# Sequence changes in a designed minibinder against a Fur family transcriptional regulator

The target was a Fur family transcriptional regulator from *Dehalococcoides*, possibly one domain of it.

Target sequence: MLVIMQQGETEMSCLNTIKQSGYKLTLQRKLVVDVIHSVPAHVTAEEIINKVQEQFPDINRSTVYRTLDLLESIGCVVKSKIDDQTVYHHSDEGHHHHLICSRCGQWIECSDEMLAKLRCDIQSEYGFSPNLSHMVINGICADCRK

Starting minibinder, the first baseline: DAEMYLNKYKSLPKEEQAKQGKEWGFRMFNYAAMKEAEDNGLEDIEDLEEVKKILRKYLKKVFKKYGKYFKGFTEKDLEEFIENFAKYVVQ

The two are predicted to dock like this:
């Protein structure tokens, strides 16, 4: 797979979000983003590392992990556990939102309908047209609140 | 290192070398370009033409040393690669 790939709207939005969040968009970070947008929905960090190293063998495994953590923190990637394995997927296109427990890592899919009132209230109060294409909301799930 | 790609390519059966020369050439140049960009801070340059100029100077040397031995890989392929990679760097 060549470094130069076709990039969809979701991937371009992710790249822009990195810059807008104050992070440098390095070539190694771009490569990790390209790879995660090219893989199936639920893959391990090891699978991502293997695909990145196919293109650039010199990349450190720690760079991949740090980039995945960065992408999770800005909402471009969702991290979860399936059968005691940590898996990742990019936030999909469309109006899908996620609630992520900061303690156990559980993520809950939140329908766009749940944000409808927020969208309307922002428009009414401020005359602002918010871009709520995919939201990641961190918090504490019911099980972890105790 | 870039020479590793030529060595691996040369280890293929001759029939496969004839079929895969262009692909292996692109793989080698992809590695060489990524390494050059990382080592010399090309990702900090916003001017597309400046990035292309730096890449062309380096990658033409790589082409003369290793790239011409990949069957079917031409200087036109190299120029196309430089254009596309430079755009990737500055995006």
């Amino acid at each position: 797979m060549l470094v130069i790939m076709q990039q969809g709207e979701t991937e371009m939005s992710c790249l822009n979000t990195i810059k807008q969040s104050g992070y440098k968009l390095t070539l190694q970070r771009k490569l990790v983003v390209d790879v995660i947008h090219s893989v199936p929905a639920h893959v391990t960090a090891e699978e991502i590392i293997n695909k990145v190293q196919e293109q650039f063998p010199d990349i450190n495994r720690s760079t991949v992990y740090r980039t995945l953590d960065l992408l999770e923190s800005i909402g471009c990637v969702v991290k979860s556990k399936i059968d005691d394995q940590t898996v990742y997927h990019h936030s999909d296109e469309g109006h899908h939102h996620h609630l992520i427990c900061s303690r156990c890592g559980q993520w809950i899919e939140c329908s766009d309908e749940m944000l409808a009132k927020l969208r309307c209230d922002i428009q009414s109060e401020y005359g602002f047209s918010p871009n709520l294409s995919h939201m990641v909301i961190n918090g504490i799930c019911a099980d972890c609140r105790k | 290192d870039a020479e590793m790609y030529l060595n691996k390519y040369k280890s293929l059966p001759k029939e496969e070398q004839a079929k895969q020369g262009k692909e292996w050439g692109f793989r080698m140049f992809n590695y060489a370009a990524m390494k050059e960009a990382e080592d010399n801070g090309l990702e900090d340059i916003e001017d597309l033409e400046e990035v292309k100029k730096i890449l062309r100077k380096y990658l033409k040397k790589v082409f003369k040393k290793y790239g011409k031995y990949f069957k079917g890989f031409t200087e036109k392929d190299l120029e196309e690669f430089i254009e596309n990679f430079a755009k990737y760097v500055v995006q």

Every structure and every binding effect described here was computed; nothing was measured, and whether any of these designs binds is unknown.

## p.Tyr31His

The first mutant carried a single change in helix 2 of the binder. Tyr31 lay against the target's loop residues Phe56, Pro57 and Asp58, and it also hydrogen-bonded to Asp58. Histidine is smaller but still aromatic and polar.

Predicted affinity was lower than that of the baseline, which was kept. In the model, His31 still touched Phe56 and held its hydrogen bond to Asp58, but the contact with Pro57 was gone. The smaller ring probably covered less of this loop than tyrosine did. Small shifts elsewhere brought binder residues Asn30 and Asn84 against the target's Leu2 and Met5, without evident compensation.

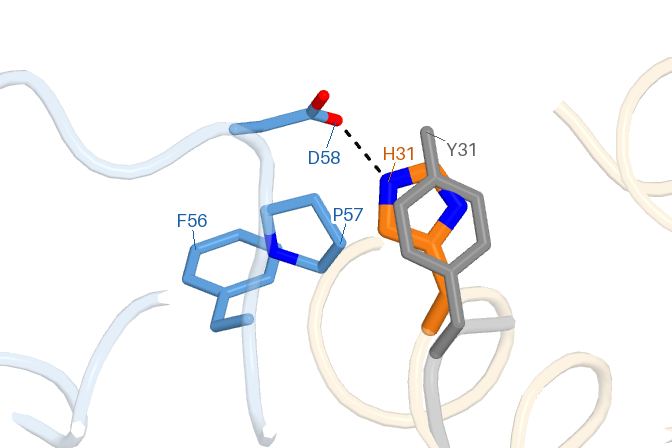
Close-up of p.Tyr31His with target residues Phe56, Pro57 and Asp58 (blue); the old side chain is gray and the new one orange. Only one of the repeated predictions is pictured each time, with dashes for its possible hydrogen bonds; the text goes by what most predictions agree on, which may be fewer bonds.

## p.Ala37Leu with p.Glu43Met

Two changes were made together. Ala37, in helix 2, made only slight contact with the target's Leu27. Glu43, in the loop after that helix, did more: it lay against Thr26 and Leu27 of the target, and its side chain hydrogen-bonded to the backbone of Leu27. Both replacements were larger or greasier than what the interface had accommodated.

Predicted binding was greatly reduced, and the baseline stayed in place. The model no longer placed the mutant reliably on the target, so no new contacts can be described. Methionine cannot supply the carboxylate that glutamate used at Leu27, which may have contributed, but the extra bulk at position 37 could have mattered as well. The pair does not separate the two.

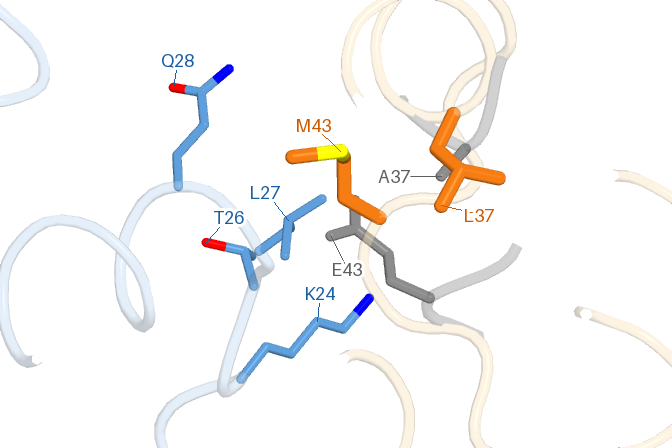
Close-up of p.Glu43Met and p.Ala37Leu with target residues Lys24, Thr26, Leu27 and Gln28.

## p.Asn84Gln

Asn84 sits in helix 4 of the binder, where its side chain rested on the target's Ile4, near the start of the target chain. Glutamine keeps the same amide group and adds a little length.

Predicted binding was essentially unchanged, and the baseline was retained. Gln84 made the same contact with Ile4 as asparagine had. The likely reason is simply that the two side chains are so alike in chemistry.

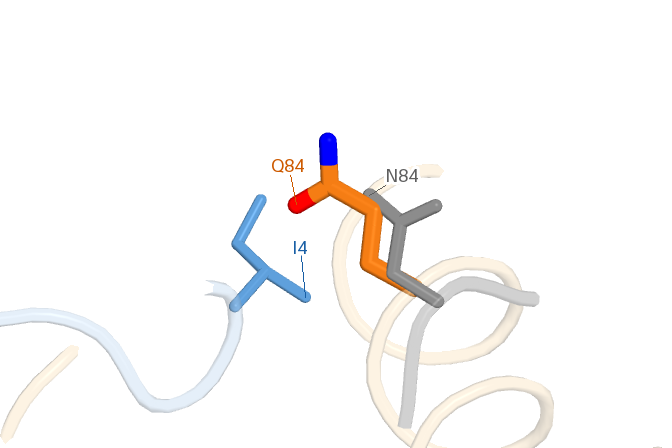
Close-up of p.Asn84Gln with target residue Ile4.

## p.Asn84Ala

The same helix 4 position was then cut back to alanine, which removed the amide altogether and left the short stub of a side chain where Asn84 had met Ile4 of the target.

Again there was no real difference in predicted affinity, and the baseline did not move. Ala84 came only marginally near the target's Met5. Meanwhile Phe85 of the binder settled on Ile4 and Asn30 on Leu2. With both a longer and a shorter side chain tolerated, position 84 appeared to contribute little of its own, perhaps because its neighbor could cover Ile4 instead.

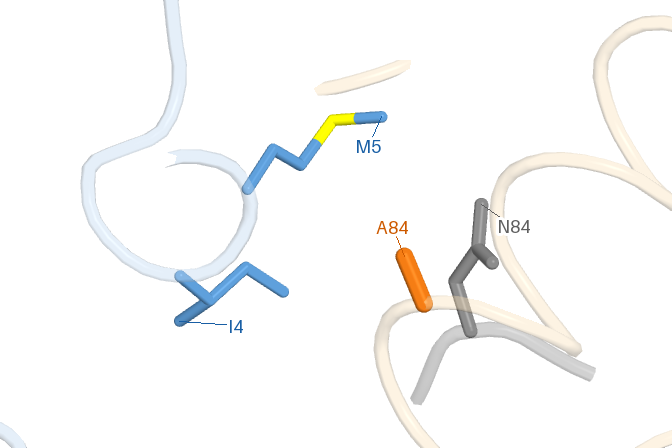
Close-up of p.Asn84Ala with target residues Ile4 and Met5.

## p.Glu43Pro

This mutant returned to the loop residue Glu43, now changed alone. In the baseline its side chain touched Thr26 and Leu27 of the target and hydrogen-bonded to Leu27's backbone. Proline is nonpolar, and its ring restricts the backbone.

Predicted affinity was much lower, so the change was not carried forward. No trustworthy placement of the mutant on the target emerged. Proline cannot make the hydrogen bond that glutamate's side chain made, which is a plausible cause, although stiffening the loop may also have played a part.

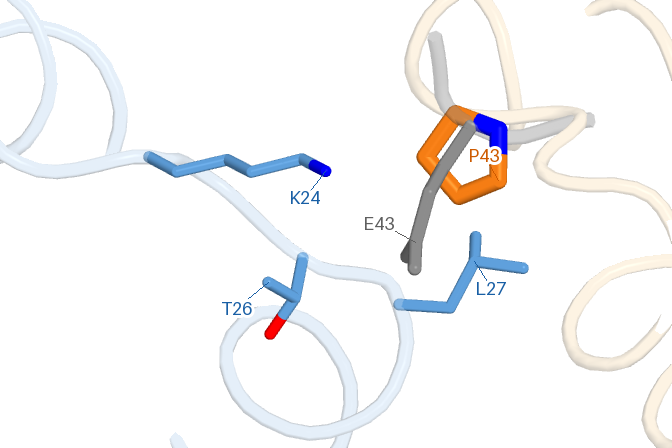
Close-up of p.Glu43Pro, the mutant laid onto the earlier design's pose, with target residues Lys24, Thr26 and Leu27.

## p.Tyr5Leu with p.Tyr88Asp

Here one change fell in helix 1 and the other in helix 4. Tyr5 only grazed the target's Pro57. Tyr88 was among the most connected residues of the binder: it lay against Val3, Ile4, Leu27, Lys30 and Asp34 of the target, its side chain hydrogen-bonded to Asp34 and to the backbone of Leu31, and its own backbone hydrogen-bonded to Lys30.

The double mutant showed a large drop in predicted binding, and the baseline was left as it was. The computed complex was no longer dependable. Aspartate is small and negatively charged, so it would lose the broad aromatic contact and bring like charge toward the target's Asp34. That makes Tyr88 the likelier source of the loss, but the two changes were never tested apart.

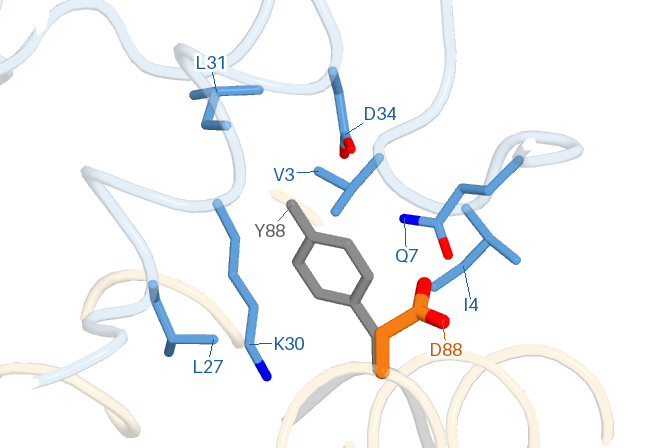
Close-up of p.Tyr88Asp, the mutant laid onto the earlier design's pose, with target residues Val3, Ile4, Gln7, Leu27, Lys30, Leu31 and Asp34.

## p.Glu43Lys

Loop residue Glu43 was next replaced by lysine, which reversed its charge. The contacts at stake were the same: Thr26 and Leu27 of the target, with a side-chain hydrogen bond to the backbone of Leu27.

Predicted binding fell sharply, and the baseline was unaltered. As with proline, the model gave no placement that could be trusted. A positive charge in a region that includes the target's Lys24 would be expected to be unfavorable, and the carboxylate was lost as well.

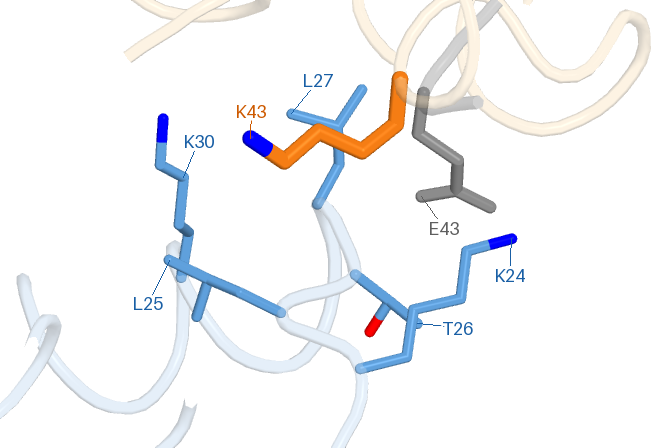
Close-up of p.Glu43Lys with target residues Lys24, Leu25, Thr26, Leu27 and Lys30.

## p.Asn30Gln with p.Asp44Asn

These two changes were both mild in size. Asn30, in helix 2, touched the target's Val3 and used its side chain to hydrogen-bond to the backbone of Gln55. Asp44, in the loop, formed a salt bridge with the target's Lys24, which asparagine, being neutral, could not.

Predicted affinity was about the same as before, and neither change was adopted. Gln30 moved onto Leu2 and Ile4 and hydrogen-bonded to the side chain of Gln55, while Asn44 had only a faint contact with Lys24. Elsewhere, binder residues Asn84, Phe85 and Tyr88 each picked up a contact near the start of the target chain, and Glu43 no longer touched Thr26. The lost salt bridge may have been offset by these new contacts, or it may have been worth little; the pair cannot say which.

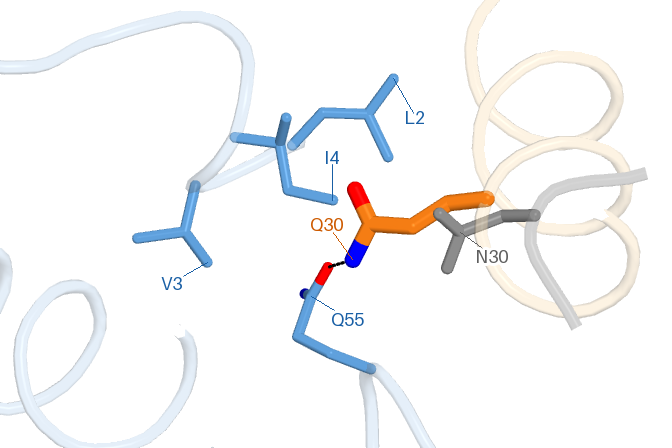
Close-up of p.Asn30Gln with target residues Leu2, Val3, Ile4 and Gln55.

## p.Glu43Lys with p.Val89Ile

The lysine change in the loop was repeated, this time with a change near the end of helix 4. Val89 rested on the target's Leu27, and its backbone hydrogen-bonded to Lys30. Isoleucine is a slightly larger side chain of the same greasy kind.

The result was a much lower predicted affinity, and the baseline remained. No reliable complex was modelled. Since p.Glu43Lys alone had already done comparable harm, it is enough to account for the loss, and the mutant says little about isoleucine at position 89.

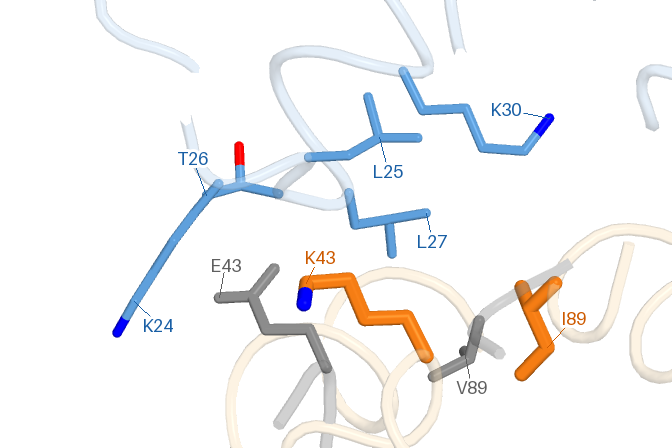
Close-up of p.Glu43Lys and p.Val89Ile with target residues Lys24, Leu25, Thr26, Leu27 and Lys30.

## p.Phe26Trp with p.Val89Ile

Isoleucine 89 appeared again, now alongside a change in helix 2. Phe26 made only slight contact with the target's Leu2, and tryptophan offered a larger aromatic surface. Val89 had the same contacts as before, Leu27 through its side chain and Lys30 through its backbone.

Predicted binding was reduced, and both changes were dropped. Trp26 did settle more fully on Leu2. Ile89 kept the backbone hydrogen bond to Lys30 but lost its contact with Leu27. That loss may explain the result, with the caveat that the tryptophan could also have done harm.

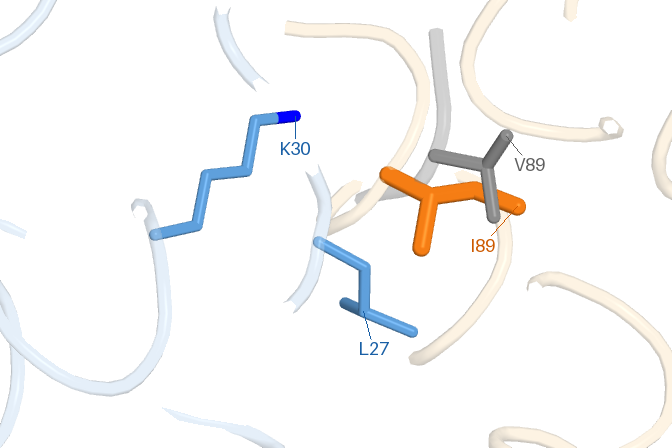
Close-up of p.Val89Ile with target residues Leu27 and Lys30.

## p.Phe85Trp with p.Val89Ala

Both changes lay in helix 4. Phe85 barely met the target's Ile4, while Val89 covered Leu27 and hydrogen-bonded through its backbone to Lys30. One side chain was enlarged and the other cut back.

Predicted affinity dropped by a large margin, leaving the baseline in force. The mutant could not be placed with confidence. Alanine would offer less surface to Leu27, and tryptophan may have been too bulky for its surroundings; either or both could be responsible.

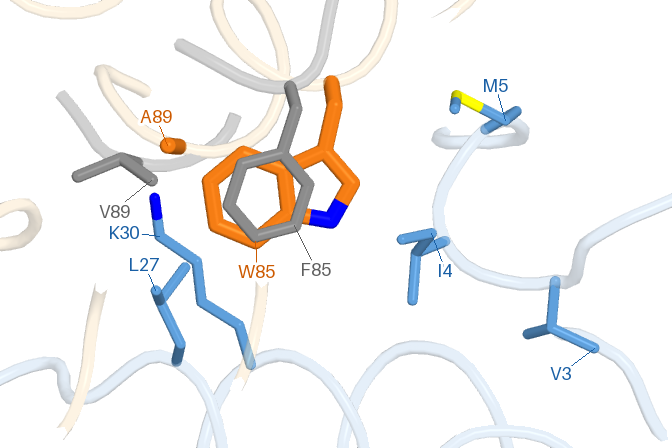
Close-up of p.Val89Ala and p.Phe85Trp with target residues Val3, Ile4, Met5, Leu27 and Lys30.

## p.Glu43Leu

Leucine was tried alone at loop position 43. It could in principle still lie against the target's Leu27 and Thr26, but not form the hydrogen bond to Leu27's backbone.

Predicted binding was worse, though not by as much as with proline or lysine, and Glu43 was kept. No dependable contacts were modelled. The loss fits the idea that the polar, acidic end of glutamate mattered here more than greasy surface.

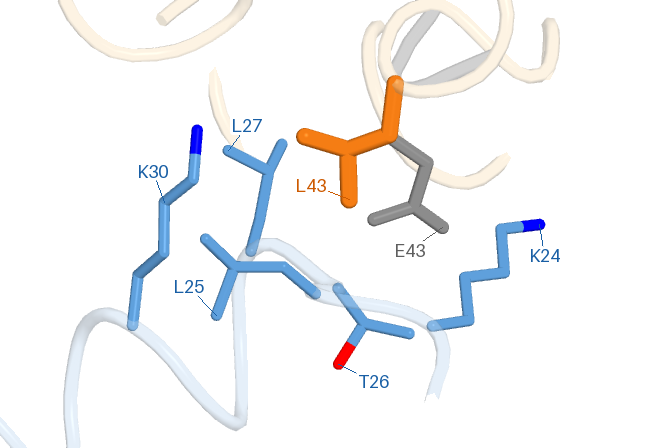
Close-up of p.Glu43Leu, the mutant laid onto the earlier design's pose, with target residues Lys24, Leu25, Thr26, Leu27 and Lys30.

## p.Met34Arg

Met34, in the middle of the helix 2 surface, rested on the target's Phe56. Arginine is longer and carries a positive charge, in place of a flexible but uncharged side chain.

Predicted affinity was much higher, and p.Met34Arg became part of the new baseline. Arg34 lay against Leu31 as well as Phe56. Binder residues Asn30, Asn84 and Tyr88 also gained contacts with Leu2, Met5 and Gln7 of the target. Arginine may suit this site because its long chain can cover greasy residues while its charged end stays in polar surroundings. Even so, the modelled contacts seem modest for so large an effect, and no salt bridge was seen.

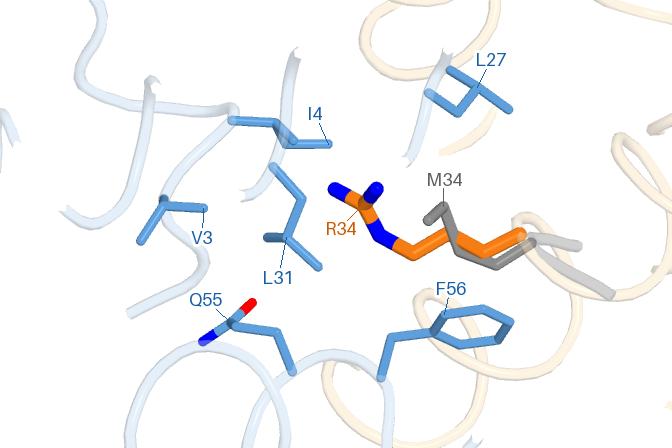
Close-up of p.Met34Arg with target residues Val3, Ile4, Leu27, Leu31, Gln55 and Phe56.

## p.Arg34Met with p.Phe81Tyr

From the new baseline, position 34 was returned to methionine, together with a change in helix 4. Arg34 covered the target's Leu31 and Phe56; Phe81 rested on Leu2.

Predicted binding was greatly reduced, and Arg34 and Phe81 both stayed. Met34 touched Leu27 and Phe56, Tyr81 shifted to Met5, and Asn30 of the binder lost its hydrogen bond to Gln55. Losing the arginine would be expected to cost much of what it had brought. Whether tyrosine added to the damage is unresolved.

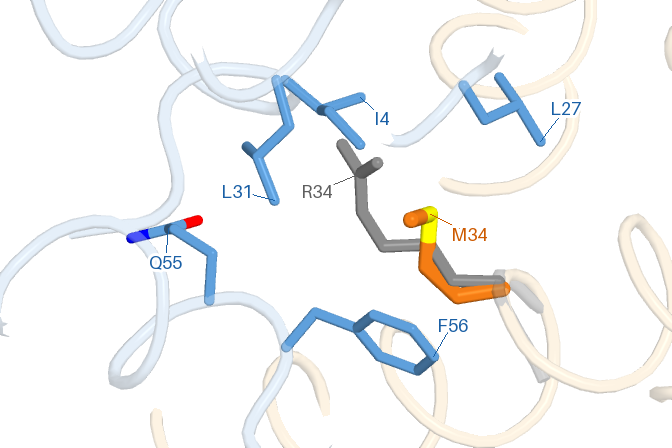
Close-up of p.Arg34Met with target residues Ile4, Leu27, Leu31, Gln55 and Phe56.

## p.Phe26Met

In the current baseline, Phe26 of helix 2 lay on the target's Leu2. Methionine is also greasy but is flexible and not aromatic.

Predicted affinity was practically the same, and phenylalanine was retained. Met26 kept the contact with Leu2. A nonpolar side chain of similar size was apparently sufficient at this edge of the interface, with no special need for a ring.

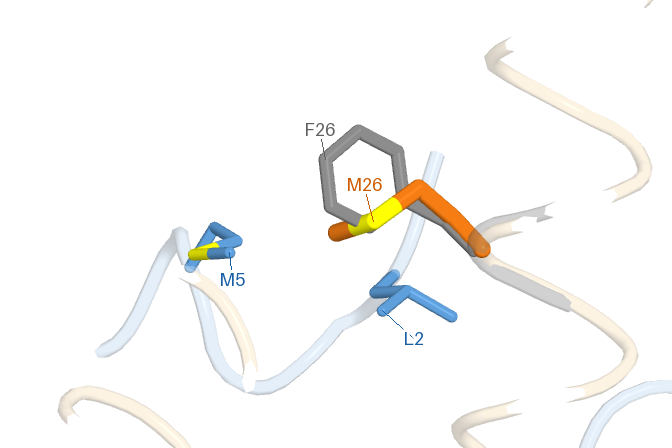
Close-up of p.Phe26Met with target residues Leu2 and Met5.

## p.Arg34Leu with p.Val89Ile

Position 34 was changed to leucine, with isoleucine once more at position 89. Arg34 touched Leu31 and Phe56 of the target, and Val89 touched Leu27 while its backbone hydrogen-bonded to Lys30.

Predicted binding was worse, and neither change was kept. Leu34 actually met more of the target, reaching Leu27, Leu31, Gln55 and Phe56. Ile89 held its backbone hydrogen bond but again lost Leu27, and Asn30 lost its hydrogen bonds to Gln55. Greasy contact alone therefore did not seem to replace arginine, though the change at position 89 clouds that reading.

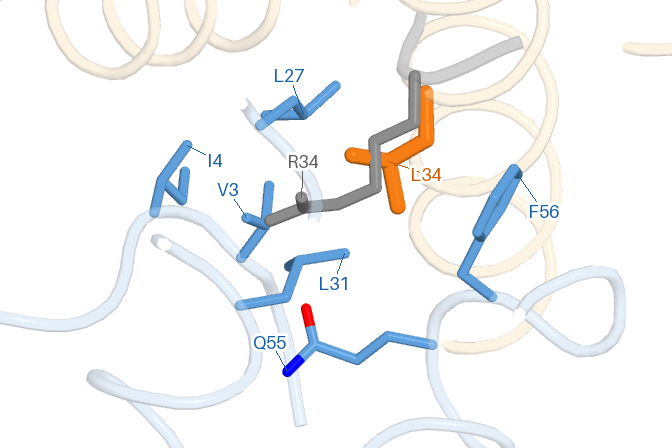
Close-up of p.Arg34Leu with target residues Val3, Ile4, Leu27, Leu31, Gln55 and Phe56.

## p.Tyr5Phe with p.Glu38Ile

This mutant joined a change in helix 1 to one in helix 2. Tyr5 had only loose contact with the target's Glu54, Gln55 and Pro57. Glu38 lay against Gln28 and Phe56 and hydrogen-bonded to Gln28. Phenylalanine drops a hydroxyl, and isoleucine trades a charge for a greasy branch.

Predicted affinity was higher, and both changes joined p.Met34Arg in the baseline. Phe5 settled on Pro57, as did the neighboring Met4. Ile38 touched Leu27 in addition to Gln28 and Phe56, at the price of the hydrogen bond. Some contacts of Asn30 and Tyr88 were also lost. The gain probably reflects better greasy cover over Leu27, Phe56 and Pro57, but the share owed to each change is unknown.

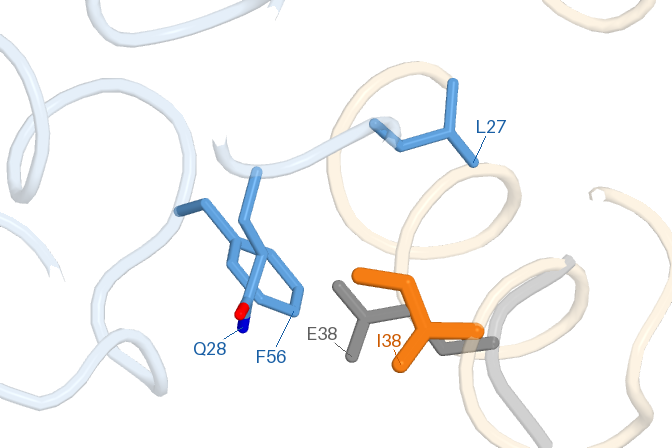
Close-up of p.Glu38Ile with target residues Leu27, Gln28 and Phe56.

## p.Tyr31Phe with p.Glu43Lys

The last mutant removed the hydroxyl of Tyr31 and again reversed the charge at position 43. Tyr31 touched Phe56, Pro57 and Asp58 of the target and hydrogen-bonded to Asp58; Glu43 touched Thr26 and Leu27 and hydrogen-bonded to the latter's backbone.

Predicted binding was much reduced, and the baseline stood. No reliable placement was obtained. Phenylalanine cannot form the hydrogen bond to Asp58, but lysine at position 43 had already proved very unfavorable alone, so the cost of p.Tyr31Phe cannot be judged.

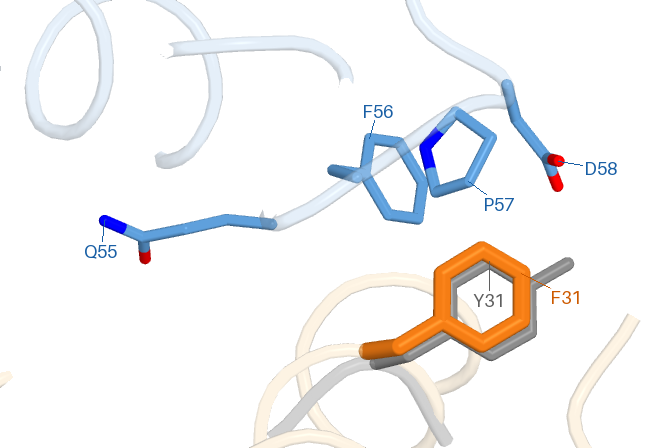
Close-up of p.Tyr31Phe, the mutant laid onto the earlier design's pose, with target residues Gln55, Phe56, Pro57 and Asp58.

## The final design

The best design overall carried p.Tyr5Phe, p.Met34Arg and p.Glu38Ile. Its predicted affinity was much higher than that of the starting minibinder, and its modelled interface was well defined.

Final sequence: DAEMFLNKYKSLPKEEQAKQGKEWGFRMFNYAARKEAIDNGLEDIEDLEEVKKILRKYLKKVFKKYGKYFKGFTEKDLEEFIENFAKYVVQ

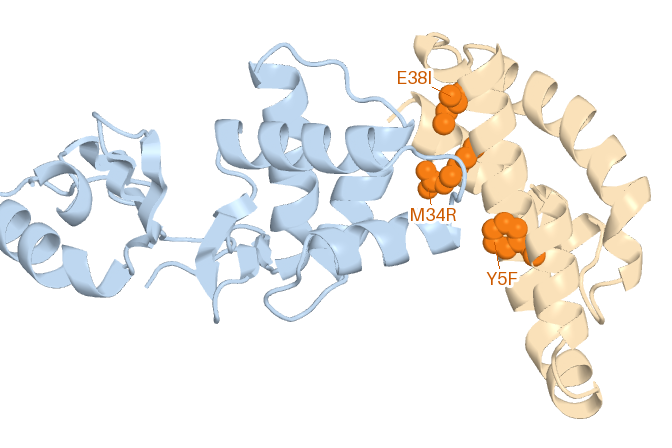
The whole final complex, with the target in pale blue, the binder in pale orange and the side chains that differ from the start as orange spheres.

## What this target wants from a binder

The predictions favor a helix 2 that presents mixed chemistry to the target's Leu27, Leu31 and the loop from Phe56 to Asp58. Position 31 favors tyrosine, which combines an aromatic face with a hydrogen bond to Asp58; histidine was worse. Position 34 gave the clearest gain, with arginine favored over methionine. Leucine there also did worse, but only in company with another change. Isoleucine at position 38 and phenylalanine at position 5 were favorable as a pair, in keeping with the greasy surface they face. Lys35, which formed a salt bridge with Asp58 in the model, was never varied.

In the loop, the predictions favor keeping Glu43. Proline, lysine and leucine were each unfavorable alone, and methionine was so alongside a second change. A carboxylate able to hydrogen-bond to the backbone of Leu27 is the simplest common thread. The salt bridge from Asp44 to Lys24 looked less critical, since its loss was tolerated when Asn30 was changed too.

In helix 4, Tyr88 and Val89 met Leu27 and Lys30. Changes at both were unfavorable, but always in combination, so keeping them is a cautious preference. Positions 84 and 26 were more forgiving, as glutamine or alanine at the first and methionine at the second made little difference. What the predictions advise against is placing a positive charge at position 43, or giving up its acidic group for greasy bulk.